A nanobody against a DtxR-type helix-turn-helix protein

The target is an HTH dtxR-type domain-containing protein from the Terrabacteria group, possibly a single domain of it: MESKKYSESLENYLEAICMHGGINVRSIDLAKQLKVSRASVNKAINTLIEEGLVEKELYGDISLTPKGKEISHKILWKHNLLKSFLINILKVEPEIANEEACGIEHSISDETGRKLEKFMEQLKTE

The starting nanobody, numbered sequentially like the target, is: QVQLVESGGGLVQPGGSLRLSCAASGSMLPNLVVGWYRQAPGEQRESVASMISAGLTSYADSVKGRFTISRDNAKNTVALQMNSLKPEDTAVYYCHAFEFYSPRGPEYWGQGTQVTVSS

Co-folded model of the target and the binder:
Amino acid sequence: MESKKYSESLENYLEAICMHGGINVRSIDLAKQLKVSRASVNKAINTLIEEGLVEKELYGDISLTPKGKEISHKILWKHNLLKSFLINILKVEPEIANEEACGIEHSISDETGRKLEKFMEQLKTE
Amino acid sequence: QVQLVESGGGLVQPGGSLRLSCAASGSMLPNLVVGWYRQAPGEQRESVASMISAGLTSYADSVKGRFTISRDNAKNTVALQMNSLKPEDTAVYYCHAFEFYSPRGPEYWGQGTQVTVSS
Repeated sequence: MESKKYSESLENYLEAICMHGGINVRSIDLAKQLKVSRASVNKAINTLIEEGLVEKELYGDISLTPKGKEISHKILWKHNLLKSFLINILKVEPEIANEEACGIEHSISDETGRKLEKFMEQLKTE
Repeated sequence: QVQLVESGGGLVQPGGSLRLSCAASGSMLPNLVVGWYRQAPGEQRESVASMISAGLTSYADSVKGRFTISRDNAKNTVALQMNSLKPEDTAVYYCHAFEFYSPRGPEYWGQGTQVTVSS
């Protein structure tokens, strides 16, 4: 297995950084979005730096490394896929779908995601 | 190859509104994060707002409640509605996009559109 498992909390930080563009992301924006303290953000960012997933830019802004992009893009891809499935196929209310997609995205493999994506594509063509 | 073209910048008084538009060439891919960055003179680019096709959005704290990002799939555009503008919002605004389906996929930037907020 090539990938290291990261906690759901750290994956949520990676997803949030990615959603803010992944380049020159400000810690205050992460704190507000994730509803955590600036201290919690700093601790998580330090862990992500140790793992080689993010780096600090000029003025302390945060950017994804190539490795960080690889991981965070997969998380965001799973979020987008799961939320679309819940809303468009299962007709789950959007707010609920978003919350459930967030909970599920950390638990499914890339392989399962690809199979779900293909299944959804077949439904559109059928 | 996605190409991004911004429009809608201009000069506006404090408290005013502008709507920026970002047109993508070709189809907007379902696995695309599209958003806005801005850069004031002498500063680095900062994230402003972004969204994905499933409707997830993110905003910089400094613009939350004042700016709204939206997507028009029929026109293949992403818009930034900027209300209650302040002089500190003065910057060149850049459309930014990347594909999260391809982990090493390219990043796309527009040329930028100037927004100036002054009396």

All structures here are computed, and every change in binding reflects how a prediction rates the variant's interface, not a measurement.

The first step is Glu107Asp, in the binder's CDR3, and predicted affinity increases. Glu107 forms a salt bridge with the target's Lys69. Aspartate, one methylene shorter, keeps that bridge and also rests against the target's Ile23, while the binder's framework residue Gln44 loses touch with the target's Tyr59. The shorter acid probably holds the same charge pair in a snugger arrangement. This variant becomes the current lead.

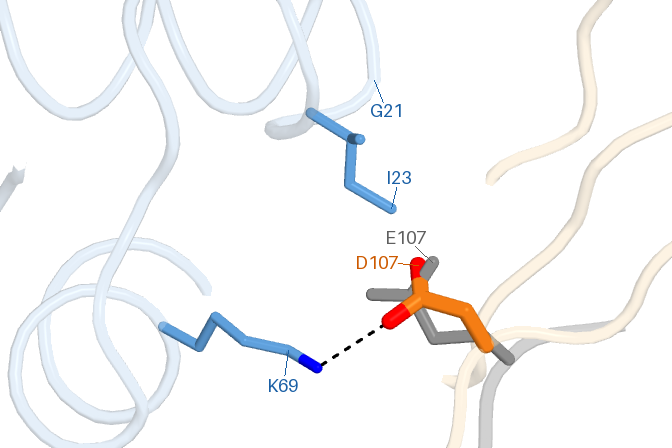
Glu107Asp beside the target's Gly21, Ile23 and Lys69, with the old side chain in gray, the new one in orange and target residues in blue. Each close-up shows one of several predicted models, with close polar atoms joined by dashes; a bond that most other predictions lack is treated as absent in the text.

With Ala54Tyr, in CDR2, predicted affinity falls sharply. Ala54 lies against the target's helical residues Asn80 and Lys83 and hydrogen bonds to both through its backbone. The tyrosine variant yields no reliable model of the complex. A backbone held so close to a helix plausibly leaves too little room for an aromatic ring.

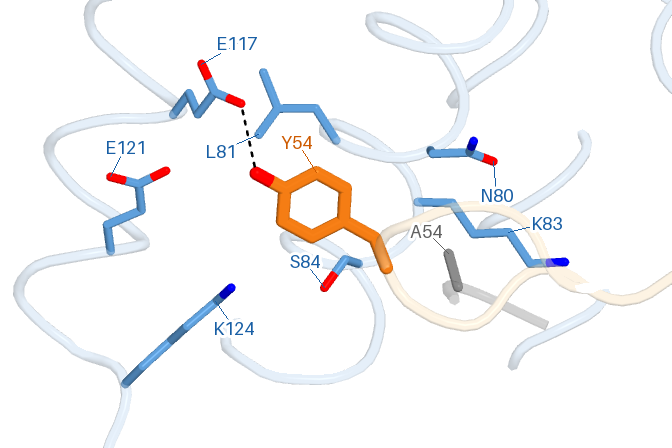
Ala54Tyr with the target's Asn80, Lys83, Ser84 and nearby residues.

Ala54Gly + Tyr101Asn also brings a large decrease in predicted affinity. Glycine preserves the backbone hydrogen bonds but has no methyl group to lay against the target's Asn80 and Lys83. In CDR3, Tyr101 leans on the target's Trp77, whereas asparagine finds no lasting partner. The binder's Gln44 regains its contact with the target's Tyr59. Both mutations remove nonpolar surface, and either could account for the loss.

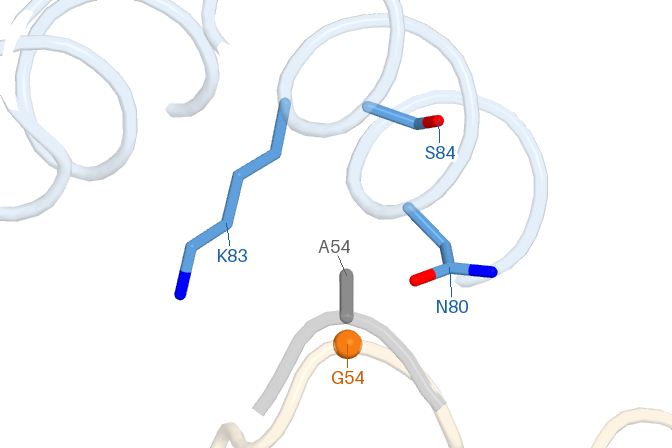
Ala54Gly with the target's Asn80, Lys83 and Ser84.

The next step, Ser58Leu in CDR2, lowers predicted affinity steeply. Ser58 nestles against the target's Met19 and His20, at the end of a helix, and with leucine there the binder cannot be placed with confidence. A neighboring methionine might seem to invite a hydrophobic partner, but the site appears to favor something small and polar.

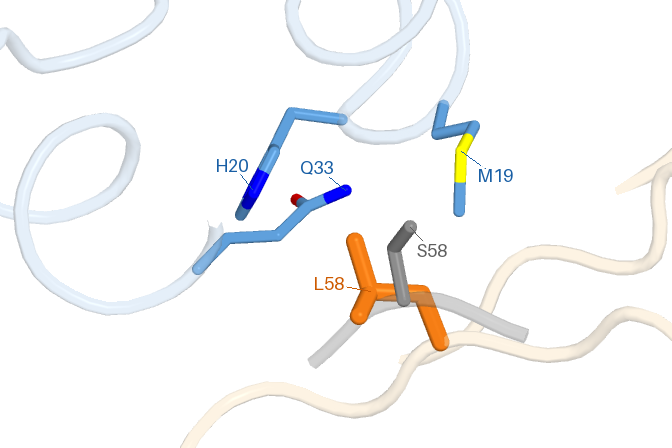
Ser58Leu with the target's Met19, His20 and Gln33.

For Ser53Arg + Leu56Ile, both in CDR2, predicted affinity falls a long way. In the current lead, Ser53 hydrogen bonds to the target's Asn80, and Leu56 touches the target's Met19 and His79. The variant has no dependable binding pose. Arginine adds length and charge, and isoleucine moves a branch next to the backbone. Either might disturb the loop's fit.

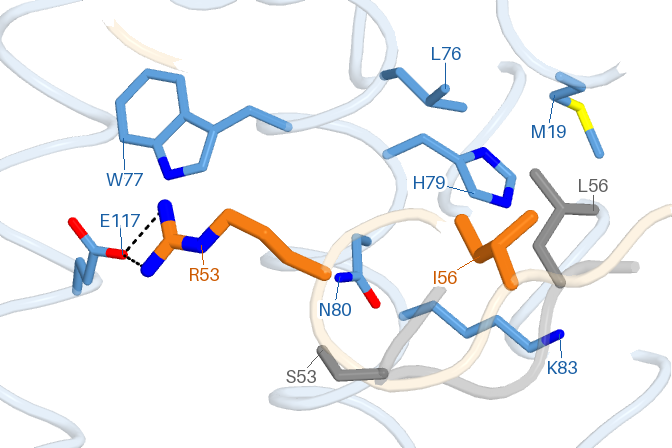
Ser53Arg + Leu56Ile with target residues including Met19, His79 and Asn80.

Gly55Tyr, in the same loop, raises predicted affinity. Gly55 only grazes the target's Lys83. Tyrosine makes a backbone hydrogen bond to that residue and lies against both it and the target's Pro94. The rest of the interface adjusts: the binder's Phe98 reaches the target's Leu76, and the backbone of its Ser102 bonds to the target's His73. Meanwhile the binder's Ser53 and Ala54 lose their hydrogen bonds to the target's Asn80, and its Ser47 stops pressing on the target's His20. Position 55 seems to have room for a ring that covers otherwise unused surface. The mutation joins the current lead.

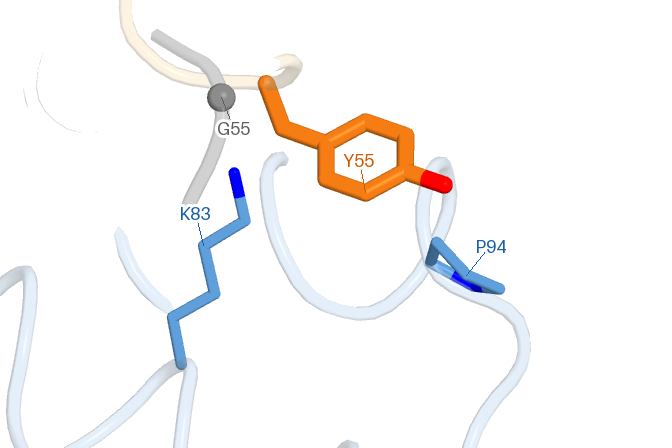
Gly55Tyr with the target's Lys83 and Pro94, the old binder superimposed on the new pose.

With Met51Tyr + Tyr101Phe, predicted affinity rises. In CDR2, Met51 merely brushes the target's Met19, and its replacement has no consistent contact with the target. Phe101 sits against the target's Trp77 as the tyrosine did, so that contact needs no hydroxyl. Elsewhere, the binder's Ser53 recovers its hydrogen bond to the target's Asn80, and its Tyr55 gains one to the target's Asn88. The binder's Phe98 draws away from the target's Gly21 and Leu76, and its Phe100 from Asn80. The benefit may come from a subtle reseating of the loops, but it cannot be assigned to one mutation. Both are carried forward.

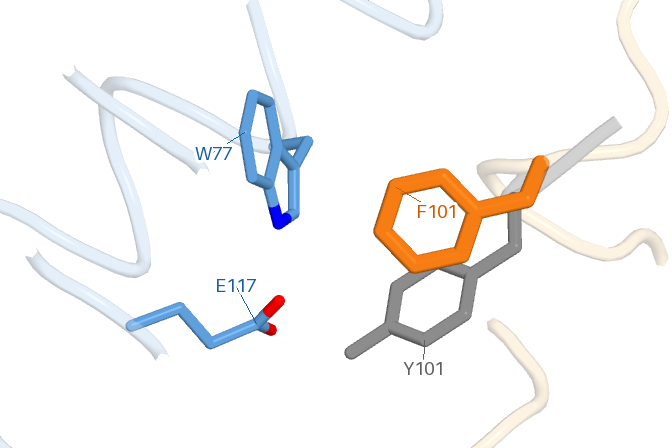
Tyr101Phe with the target's Trp77 and Glu117, the old binder superimposed on the new pose.

Predicted affinity decreases with Ile52Met. This CDR2 isoleucine fits among the target's Met19, Leu76 and Asn80. Methionine touches the same residues, and the binder's Ser50 adds a contact with Met19, so the contacts alone do not explain the decline. A stiff, branched side chain may fill this spot better than a flexible one.

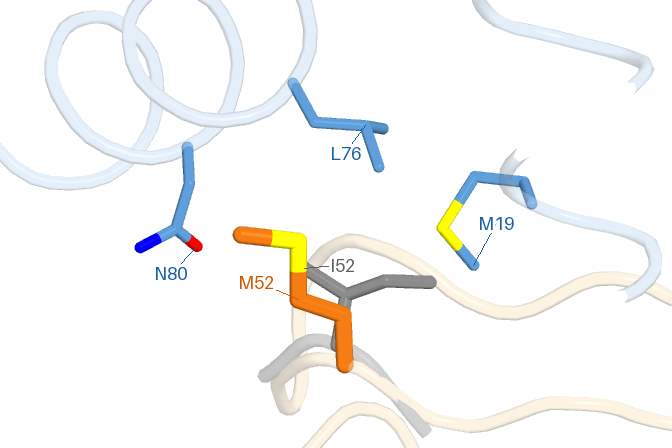
Ile52Met with the target's Met19, Leu76 and Asn80.

Ser53Tyr produces a large fall in predicted affinity. The serine's hydrogen bond to the target's Asn80 gives way to a complex that cannot be modelled reliably. Tyrosine also carries a hydroxyl, but much farther from the backbone. Like the earlier arginine, it is probably too long for a position so near the target helix.

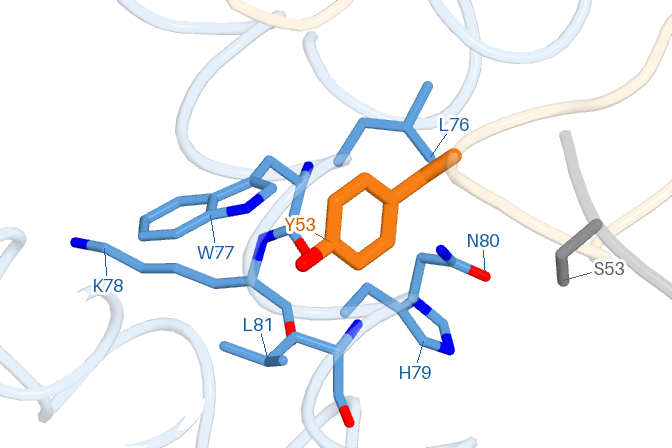
Ser53Tyr with the target's Leu76 through Leu81, the variant superimposed on the earlier design's pose.

The CDR3 pair His96Gln + Glu99Asn decreases predicted affinity greatly. His96 rests on the target's Gly21, and glutamine replaces that contact with a hydrogen bond to the glycine's backbone. Asn99 retains the backbone bond that Glu99 makes to the target's His73. The binder's Tyr37 even gains a bond to the backbone of the target's His20, and its Phe98 returns to Gly21. The contacts give no clear reason for the loss, although a flat ring and a negative charge have both gone.

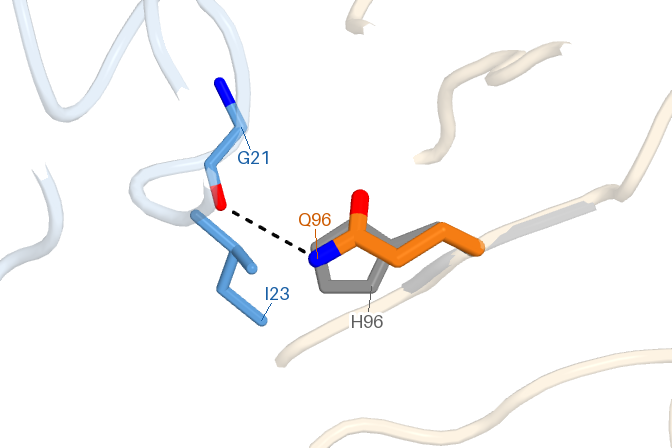
His96Gln with the target's Gly21 and Ile23.

With Ser58Phe + Phe100Ile, predicted affinity drops far below that of the current lead. Ser58 by now hydrogen bonds to the backbone of the target's Met19. Phenylalanine gives up that bond and the contact with the target's His20, lying instead against its Met19 and Gln33. In CDR3, Ile100 still touches the target's Leu76 and Trp77, though without the aromatic face of Phe100. A new salt bridge from the binder's Asp61 to the target's Lys32 does not compensate. Bulk at position 58 is a likely cause, given the leucine result, but the lost ring may also matter.

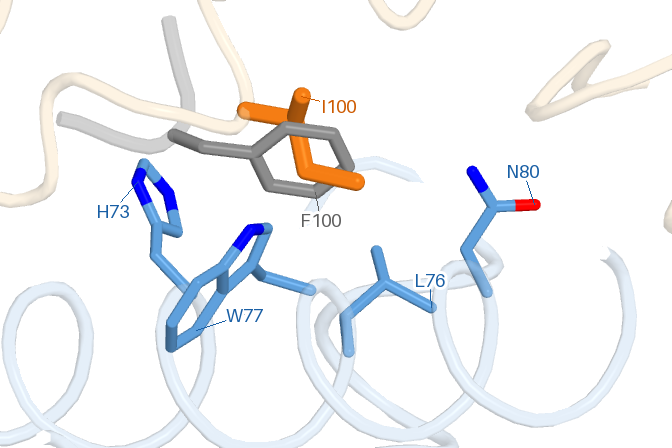
Phe100Ile with the target's His73, Leu76, Trp77 and Asn80.

Phe98Ile, also in CDR3, makes predicted affinity fall steeply. Phe98 lies against the target's Cys18 and His73, spanning two helical segments, and the isoleucine variant settles into no trustworthy pose. Hydrophobicity alone seems insufficient here, and the reach and flatness of the ring are probably what the site requires.

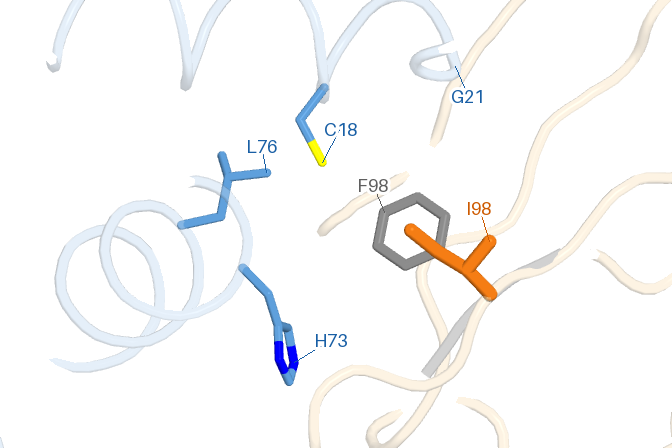
Phe98Ile with the target's Cys18, Gly21, His73 and Leu76.

Ile52Ala + Tyr55Gln gives a large decrease in predicted affinity. Alanine still touches the target's Met19 but no longer reaches its Leu76 or Asn80. Gln55 keeps the backbone bond to the target's Lys83 and the contacts with Lys83 and Ile87, yet loses the tyrosine's hold on Asn88. Gains at the binder's Tyr37, Ser50 and Phe98 do not offset this. Both mutations thin the CDR2 interface, and their shares cannot be separated.

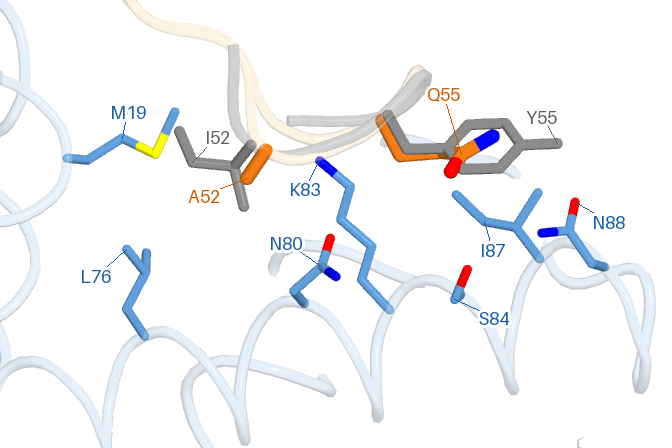
Ile52Ala + Tyr55Gln with target residues including Met19, Leu76, Asn80, Lys83, Ile87 and Asn88.

Predicted affinity falls markedly with Pro103Leu. Proline and leucine both lie against the target's Glu70, so the contacts leave the result unexplained. Because proline restricts backbone rotation, it may be holding CDR3 in a shape that presents its aromatic and charged residues well.

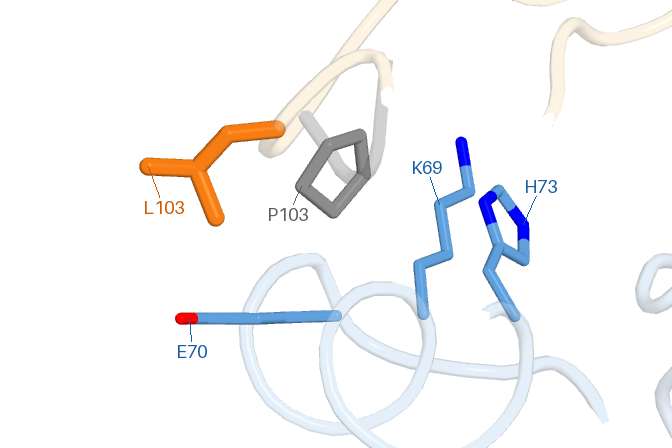
Pro103Leu with the target's Lys69, Glu70 and His73.

Ser58Asn decreases predicted affinity. Asparagine still touches the target's Met19, but trades the serine's bond to that residue's backbone for a hydrogen bond to the target's His20. The binder's Ile52 loses contact with Met19, while its Asp61 forms a salt bridge with the target's Lys32. The penalty is milder than with leucine, which suggests that polarity helps but that even modest extra size unsettles the fit.

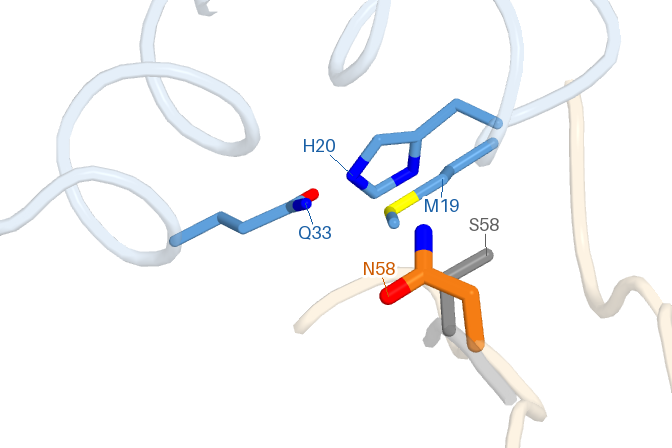
Ser58Asn with the target's Met19, His20 and Gln33.

With Ser58Leu + Phe100His, predicted affinity decreases sharply. No credible pose emerges to replace the contacts of Ser58 with the target's Met19 and His20, or of Phe100 with its Leu76 and Trp77. Leucine at position 58 was enough to do this in an earlier design, so the step says little about the more polar histidine ring.

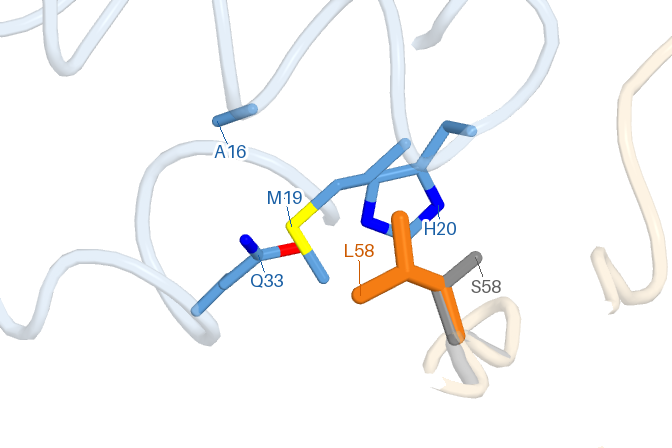
Ser58Leu with the target's Ala16, Met19, His20 and Gln33, the variant superimposed on the earlier design's pose.

Ser53Asn lowers predicted affinity by a wide margin. Asparagine preserves the hydrogen bond to the target's Asn80 and also presses against that residue, while the binder's Leu56 loses its own contact with it. The larger side chain may be nudging CDR2 off the helix. Together with the arginine and tyrosine variants, this suggests that size matters here even when the hydrogen bond survives.

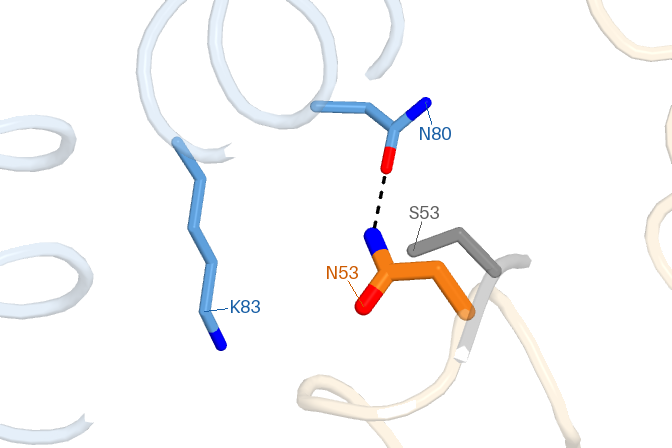
Ser53Asn with the target's Asn80 and Lys83.

Asp107Leu causes a steep fall in predicted affinity. Asp107 touches the target's Ile23 and pairs with its Lys69, and with leucine the binding pose becomes uncertain. Leucine could in principle pack against an isoleucine but cannot balance a lysine's charge. Since both acids support a bound pose, the salt bridge appears to be the more important interaction.

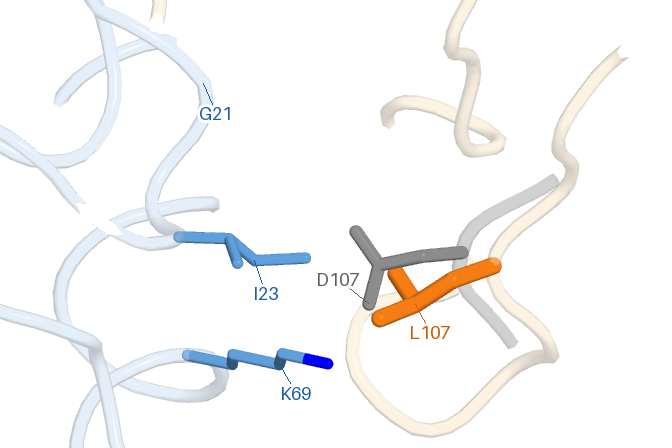
Asp107Leu with the target's Gly21, Ile23 and Lys69, the variant superimposed on the earlier design's pose.

The best design overall combines Met51Tyr + Gly55Tyr + Tyr101Phe + Glu107Asp. Its modelled interface is confident, and its predicted affinity is far higher than that of the starting nanobody. Its sequence is: QVQLVESGGGLVQPGGSLRLSCAASGSMLPNLVVGWYRQAPGEQRESVASYISAYLTSYADSVKGRFTISRDNAKNTVALQMNSLKPEDTAVYYCHAFEFFSPRGPDYWGQGTQVTVSS

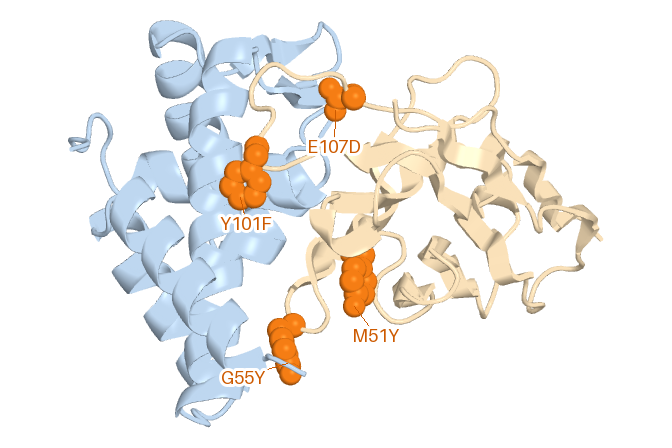
The whole final complex, with the target in pale blue, the binder in pale orange and the side chains that differ from the start as orange spheres.

For this target, the predictions favor a CDR2 that fits closely against the surface from Met19 to Asn80. The binder does best with serine at 53 and 58, where short hydrogen bonds reach the target's Asn80 and the backbone of its Met19, and with alanine at 54 and a branched isoleucine at 52. The place for added bulk is position 55, where tyrosine covers the target's Lys83, Ile87 and Asn88.

In CDR3, they favor phenylalanine at 98 against the target's Cys18 and His73, proline at 103 and a short acid at 107 opposite the target's Lys69. The binder's Phe100 and Phe101 cover the target's Leu76 and Trp77, and these rings seem worth keeping, as do the binder's His96 and Glu99, although all were changed only in pairs. The binder's Arg104 and Glu46 form salt bridges with the target's Glu70 and Arg26, respectively, and its framework residues Tyr37, Arg45 and Ser47 hydrogen bond to the target's His20 to Asn24 segment. These positions were never varied. The changes to avoid are enlarging positions 53, 54 or 58, replacing the ring at 98 or the proline at 103, and removing the charge at 107.